Designing a minibinder against ribosomal protein uS8

The binder covers a mostly helical surface of the bacterial small ribosomal subunit protein uS8. Leucines and isoleucines form a greasy patch there, bordered by aromatic and charged side chains. The binder is a 70-residue miniprotein that lays two helices across this patch.

Target sequence: MTDPIADMLIRIKNAFQARHKTVVIPASKIKLAIVKILKDEGYIEDFIYHDEKPQGKIEIIFKYDEIKRAFFSRS

Starting binder: SPAEEFVDMMIRVIRRLAKLEKDPESKKQIKRMLRVLLAEIREDMHLNPEFFKDKEKIVLEMLEELDAED

Predicted starting complex, target first:
């Protein structure tokens, strides 16, 4: 991987298009800033930082259609 | 559409990131994010030309603003 920022954006786009629940990416300072904004703006349900060696990981938990998701969860 | 949602999401995120992270290294990374987003907009242009052309203009303006700060 020669461009970690491009990798993150494309992985998020692909997960969004495929409606995946989660994606795990290698952590970095700017990636943490991005996911914090994503959560604050309401685009993701949550994120979890995993303190692992040699490099931490960020687990992103997506949300899509709150009405649709809530409907299926209650049925 | 998911492609349209992704573009709107990323524009909003990048605007806030640019306000919060002002150091030269962060600016370089933000410009890279904008160039990646521009490429994705152009790849998806055929899906909704009116929508993506407007977003392309916005991303180009954001890049010009960051370049002017150099």
């Amino acid at each position: 991987m020669t461009d970690p920022i491009a990798d993150m954006l494309i992985r998020i786009k692909n997960a969004f298009q495929a409606r995946h629940k989660t994606v795990v990416i290698p952590a970095s300072k700017i990636k943490l800033a991005i996911v914090k904004i994503l959560k604050d703006e309401g685009y993701i349900e949550d994120f979890i930082y995993h303190d692992e060696k040699p490099q931490g990981k960020i687990e992103i938990i997506f949300k899509y259609d709150e009405i649709k998701r809530a409907f299926f969860s209650r049925s | 559409s998911p492609a349209e949602e992704f573009v709107d999401m990323m524009i909003r995120v990048i605007r806030r990131l640019a306000k919060l992270e002002k150091d030269p290294e962060s600016k370089k990374q933000i410009k890279r994010m904008l160039r990646v987003l521009l490429a994705e907009i152009r790849e998806d242009m055929h899906l909704n030309p009116e929508f993506f052309k407007d977003k392309e203009k916005i991303v180009l303006e954001m890049l010009e603003e960051l370049d002017a700060e150099d």

Each trial alters the best design so far, called the reference, and is compared with it. All structures and outcomes here reflect how a prediction model sees the interface, and none comes from an experiment.

1. L20E leaves predicted affinity about the same. Leu20, on the binder's first helix, rests against target Ile37, while glutamate only grazes it. This hydrophobic contact appears to contribute little, and the starting design remains the reference.

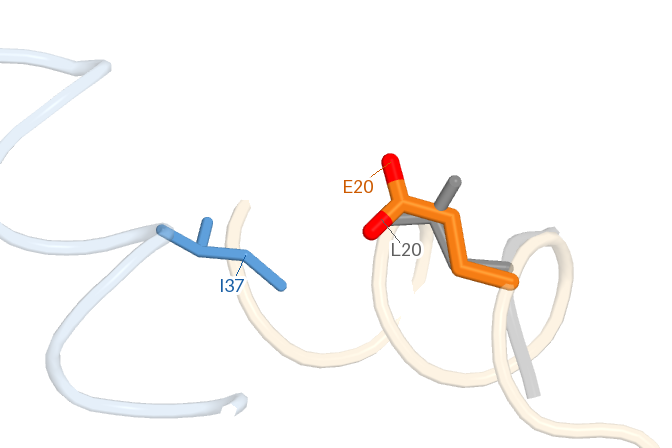
L20E beside target Ile37, with the old side chain in gray, the new one in orange and target residues in blue. Here and below, any dashes link polar atoms that lie close in one sampled model; the discussion ignores those that don't recur across predictions.

2. R12N makes no clear difference in silico. Arg12 on the first helix lies against target Glu41 and Tyr43 and forms a salt bridge with the glutamate. Asparagine hydrogen-bonds to both, which may offset losing that bridge and the one from binder Arg16 to target Asp40. The change is not kept.

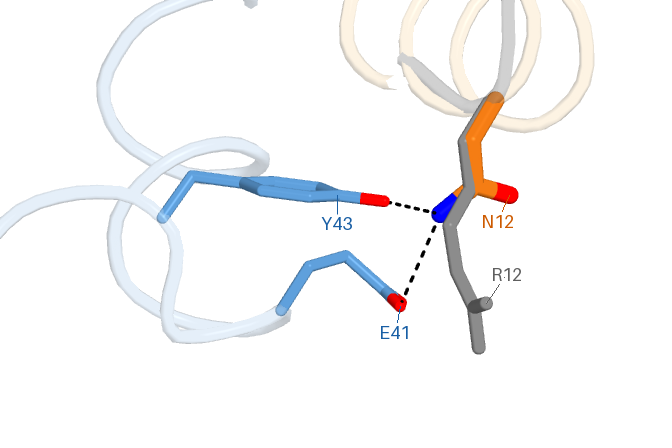
R12N with target Glu41 and Tyr43.

3. F6Y is predicted to bind more tightly. Phe6 on the first helix sits against target Ile12 and Lys13. Tyrosine keeps these contacts, reaches target Phe16 and hydrogen-bonds to the backbone of target Leu9, so its hydroxyl plausibly anchors the ring. Binder Val13 and Arg32 also gain packing, although binder Glu40 loses its salt bridge to Lys13. This design becomes the reference.

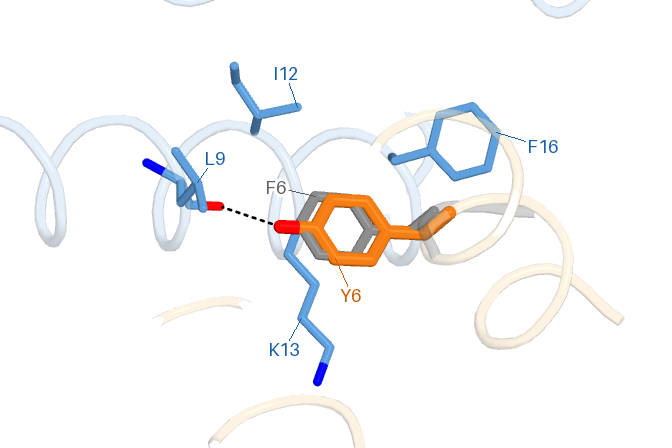
F6Y among target Leu9, Ile12, Lys13 and Phe16.

4. With D44N, predicted affinity is much lower. Asp44 on the second helix forms a salt bridge with target Lys13, whereas asparagine finds no lasting partner. The two side chains are nearly the same size, which points to the negative charge as the feature that matters. Asp44 stays.

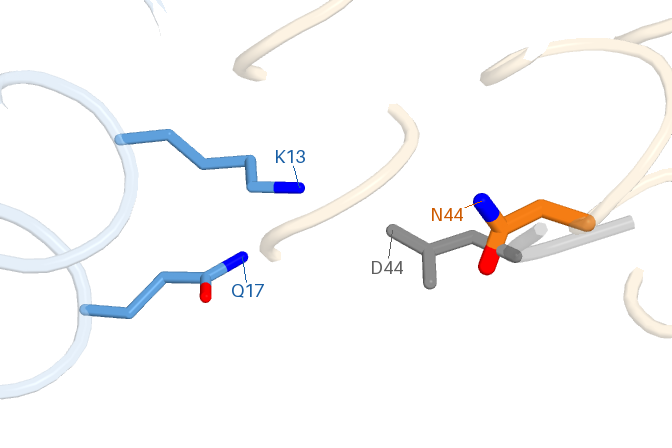
D44N near target Lys13 and Gln17.

5. R16P is predicted to destabilize the complex. Arg16 on the first helix leans on target Ile37 and forms salt bridges with Asp40 and Glu41, and proline retains only the Ile37 contact. Proline also lacks the backbone NH that a helix uses for hydrogen bonding, so strain may add to the cost. A new salt bridge from binder Glu5 to target Arg19 does not rescue the design.

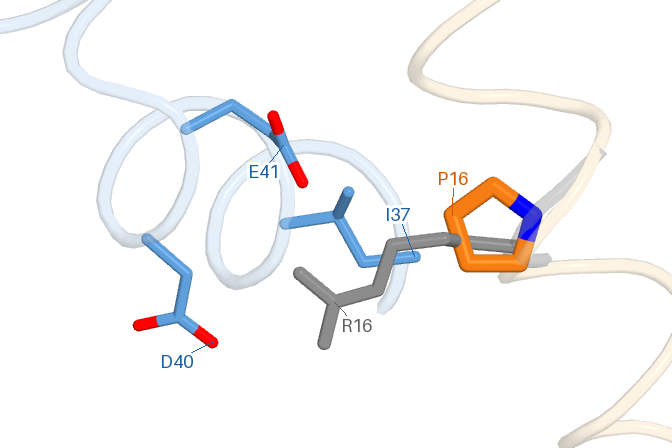
R16P with target Ile37, Asp40 and Glu41.

6. Y6H/M33L underperforms badly in silico. The binder shifts, and His6 leaves the tyrosine's site for target Phe71 and Arg74. On the second helix, Met33 touches target Ile5, Leu9, Ile30 and Ile34, but Leu33 reaches only Ile5. A loosened hold on the hydrophobic patch is a likely cause, though the trial cannot separate the two changes.

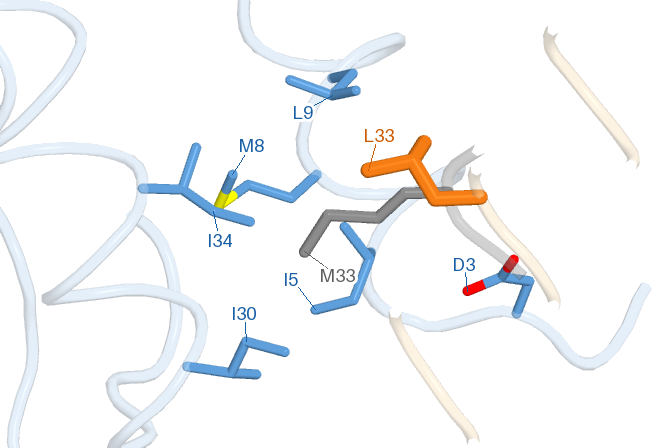
M33L with target Asp3, Ile5, Met8, Leu9, Ile30 and Ile34.

7. The predicted effect of L17V/D44Y is strongly negative. Leu17 on the first helix covers target Ile30, Ala33, Ile34 and Ile37, while the shorter valine misses Ala33 and Ile37. Binder Tyr44 merely brushes target Lys13, and a restored salt bridge from binder Glu40 to that lysine does not make up the difference. Losing Asp44 could be enough, as trial 4 suggests, but the thinner packing may contribute.

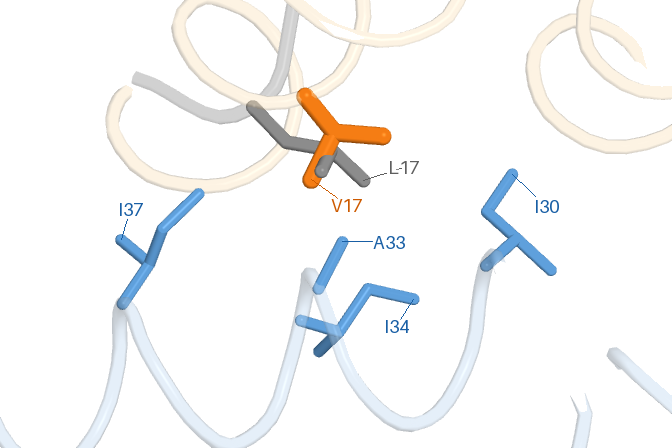
L17V against target Ile30, Ala33, Ile34 and Ile37.

8. L37K is predicted to bind far more weakly. The binder's Leu37, on the second helix, has only a glancing contact with target Leu9, and lysine makes no stable contact, so direct interactions explain little. Yet the binder moves, and its Tyr6 and Arg12 lose packing. Leucine may support the binder's own core, where a charge would be hard to bury.

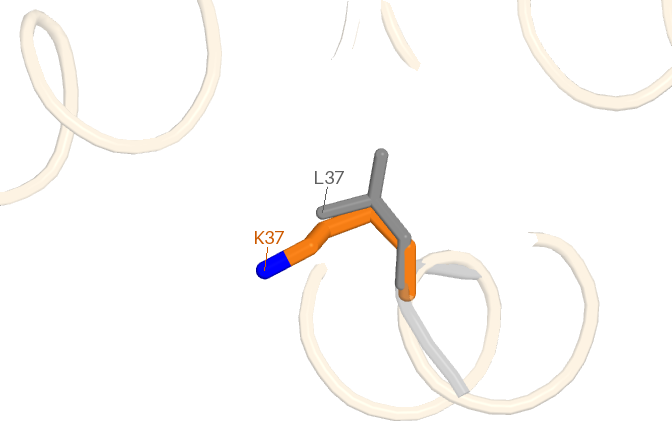
L37K, with the old binder laid onto the new pose and no target residue near enough to draw.

9. R12N, now made in the reference carrying Tyr6, lowers predicted affinity. Asparagine again swaps the salt bridge for hydrogen bonds to target Glu41 and Tyr43, and binder Arg16 again loses target Asp40. This time binder Val13 also parts from target Ile34, and binder Arg32 from target Ile5. Both contacts arrive with F6Y, which may explain why a change tolerated in trial 2 has a cost here.

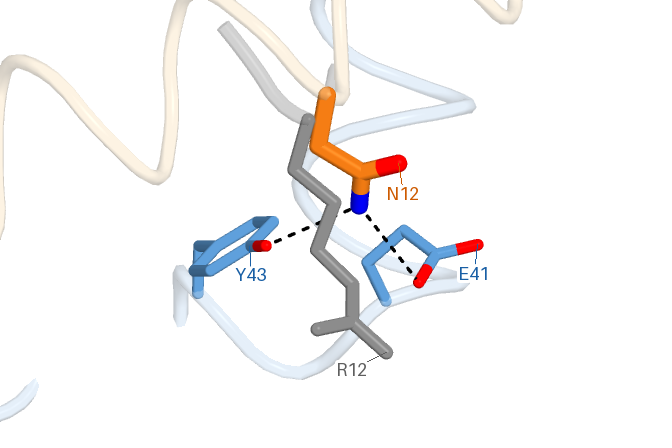
R12N alongside target Glu41 and Tyr43.

10. For E5L, the predicted effect is neutral. Glu5 on the first helix touches target Phe16, while leucine settles on no target residue. The extra hydrophobic surface apparently goes unused, and the reference is unchanged.

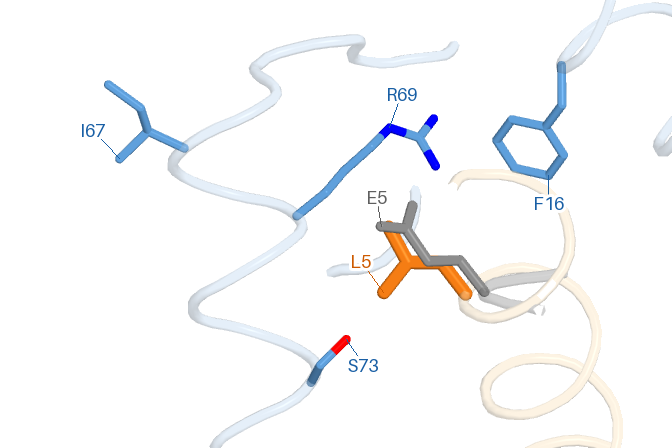
E5L with target Phe16, Ile67, Arg69 and Ser73.

11. Y6W underperforms the reference in silico. Tryptophan preserves the tyrosine's contacts, including the hydrogen bond to the backbone of target Leu9, and adds packing against that leucine. Binder Glu40 gains contacts too, but binder Val13 loses target Ile34 and Tyr43, and binder Arg32 loses target Ile5. The larger ring may fit locally at the expense of packing elsewhere.

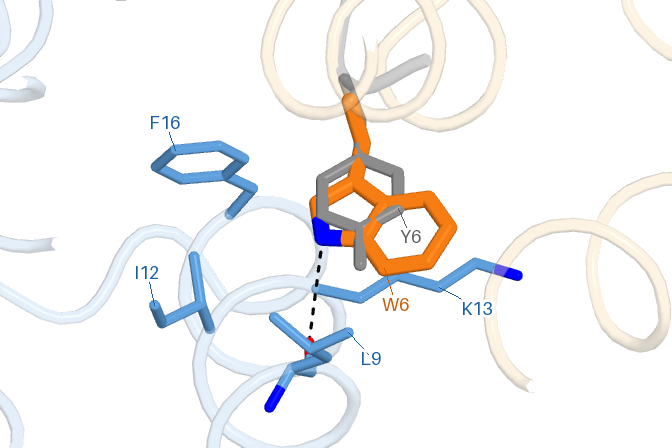
Y6W among target Leu9, Ile12, Lys13 and Phe16.

12. R12K is predicted to bind more weakly. Lysine keeps the positive charge and still touches target Glu41, but it loses the salt bridge and the contact with target Tyr43. Binder Val13 and Met33 also shed some packing. Charge alone seems insufficient here, and arginine's longer reach and flat guanidinium group probably suit the site better.

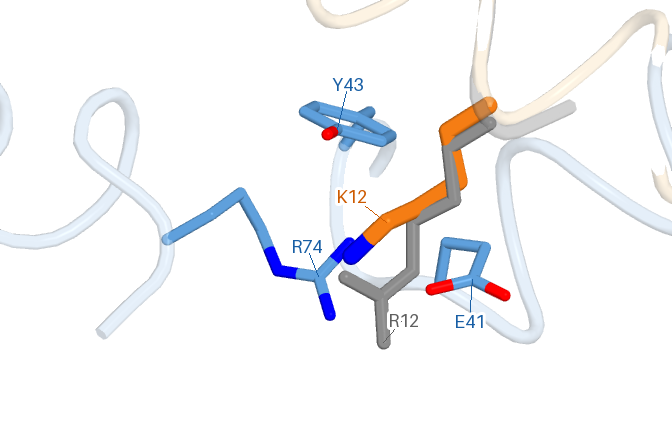
R12K with target Glu41, Tyr43 and Arg74.

13. E5A/V13T is predicted to stabilize the complex. Binder Ala5 touches target Phe16, as glutamate does. Further along the first helix, Thr13 matches valine's branched shape and keeps target Ile34, Ile37 and Leu38, while dropping Tyr43. These contacts do not explain the gain, and neither change can be credited alone. Both join Tyr6 in the new reference.

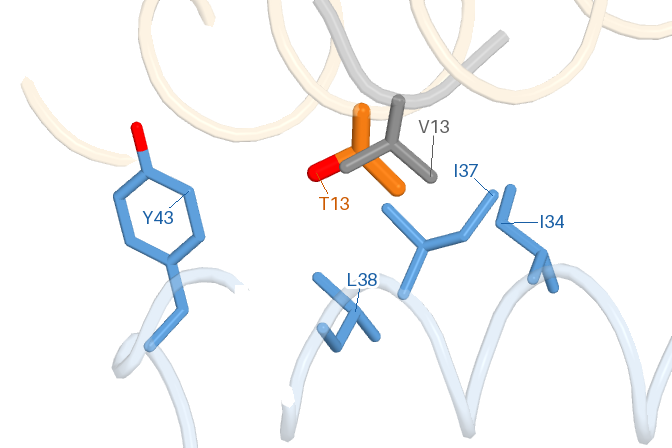
V13T against target Ile34, Ile37, Leu38 and Tyr43.

14. Predicted affinity is lower with R12A/M33L. Binder Ala12 cannot form the salt bridge to target Glu41 and hardly reaches Tyr43. Binder Leu33 trades target Ile30 for Leu9, and binder Tyr6 slips off target Phe16. The result agrees with the cost of replacing Arg12 in trials 9 and 12, though M33L may share the blame.

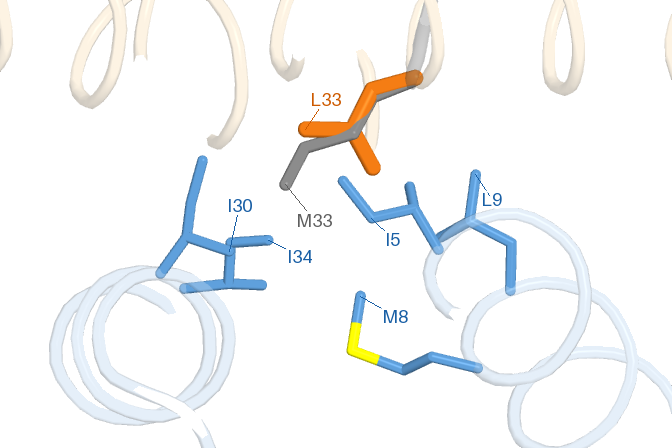
M33L with target Ile5, Met8, Leu9, Ile30 and Ile34.

15. E43W performs about as well as the reference in silico. Glu43 on the second helix only skims target Lys13, and tryptophan makes no persistent contact. The position seems too peripheral for a large ring to help, and the change is not carried forward.

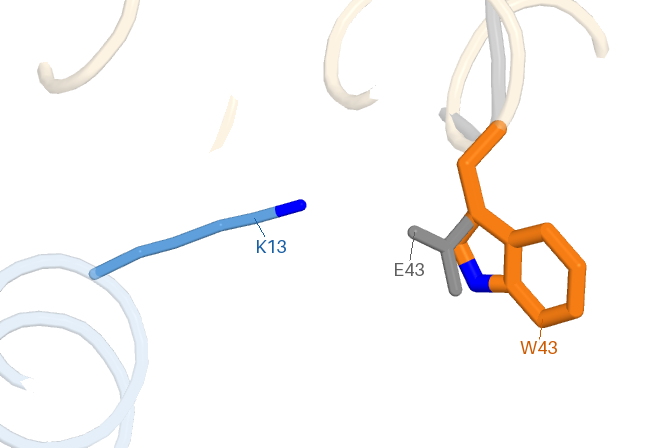
E43W near target Lys13.

16. M33L/E40M has a negative predicted effect. On the second helix, Met40 keeps glutamate's contact with target Lys13 and adds Leu9 and Ile10, while Leu33 again exchanges target Ile30 for Leu9. Meanwhile binder Tyr6, Arg12 and Thr13 each lose packing. Gains along one helix may unseat the other, but the trial does not show which change is responsible.

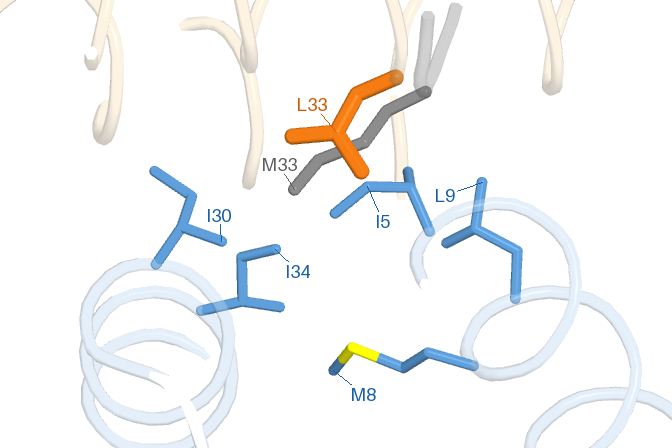
M33L among target Ile5, Met8, Leu9, Ile30 and Ile34.

The best design overall is the reference from trial 13. It carries E5A/F6Y/V13T and is predicted to bind much more tightly than the starting binder, with a confidently modelled interface.

Final binder: SPAEAYVDMMIRTIRRLAKLEKDPESKKQIKRMLRVLLAEIREDMHLNPEFFKDKEKIVLEMLEELDAED

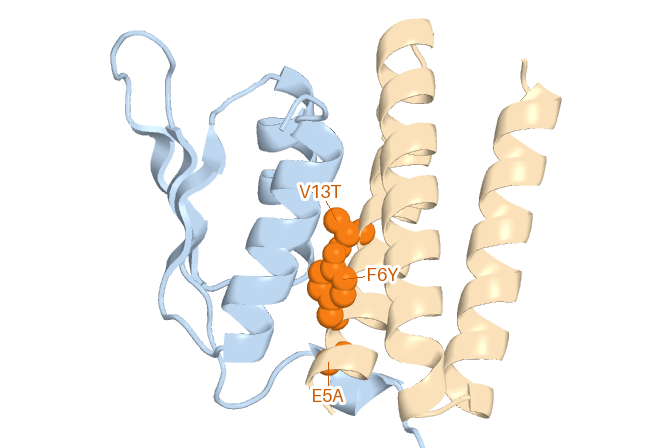
The final complex, with the target in pale blue, the binder in pale orange and the side chains that differ from the start as orange spheres.

Against this target, the predictions favor a closely fitted hydrophobic center with specific polar anchors around it. In the final model, binder Met9, Met10, Thr13, Leu17, Met33 and Val36 cover the greasy patch. At binder position 6, tyrosine does better than phenylalanine or tryptophan, probably because it reaches the backbone of target Leu9 without excess bulk. Ala5 and Thr13 are favored as a pair. At the edges, the predictions favor aspartate at binder position 44 facing target Lys13, and arginines at 12 and 16 facing target Glu41.

They argue against neutralizing binder Asp44, shortening Arg12 once Tyr6 is present, putting proline at 16 or placing lysine at 37. Keeping Leu17 and Met33 is prudent, although their replacements appear only alongside other changes. The single changes tried at binder positions 5, 20 and 43 leave predicted affinity about level, and adding hydrophobic bulk at 5 or 43 brings no computed benefit.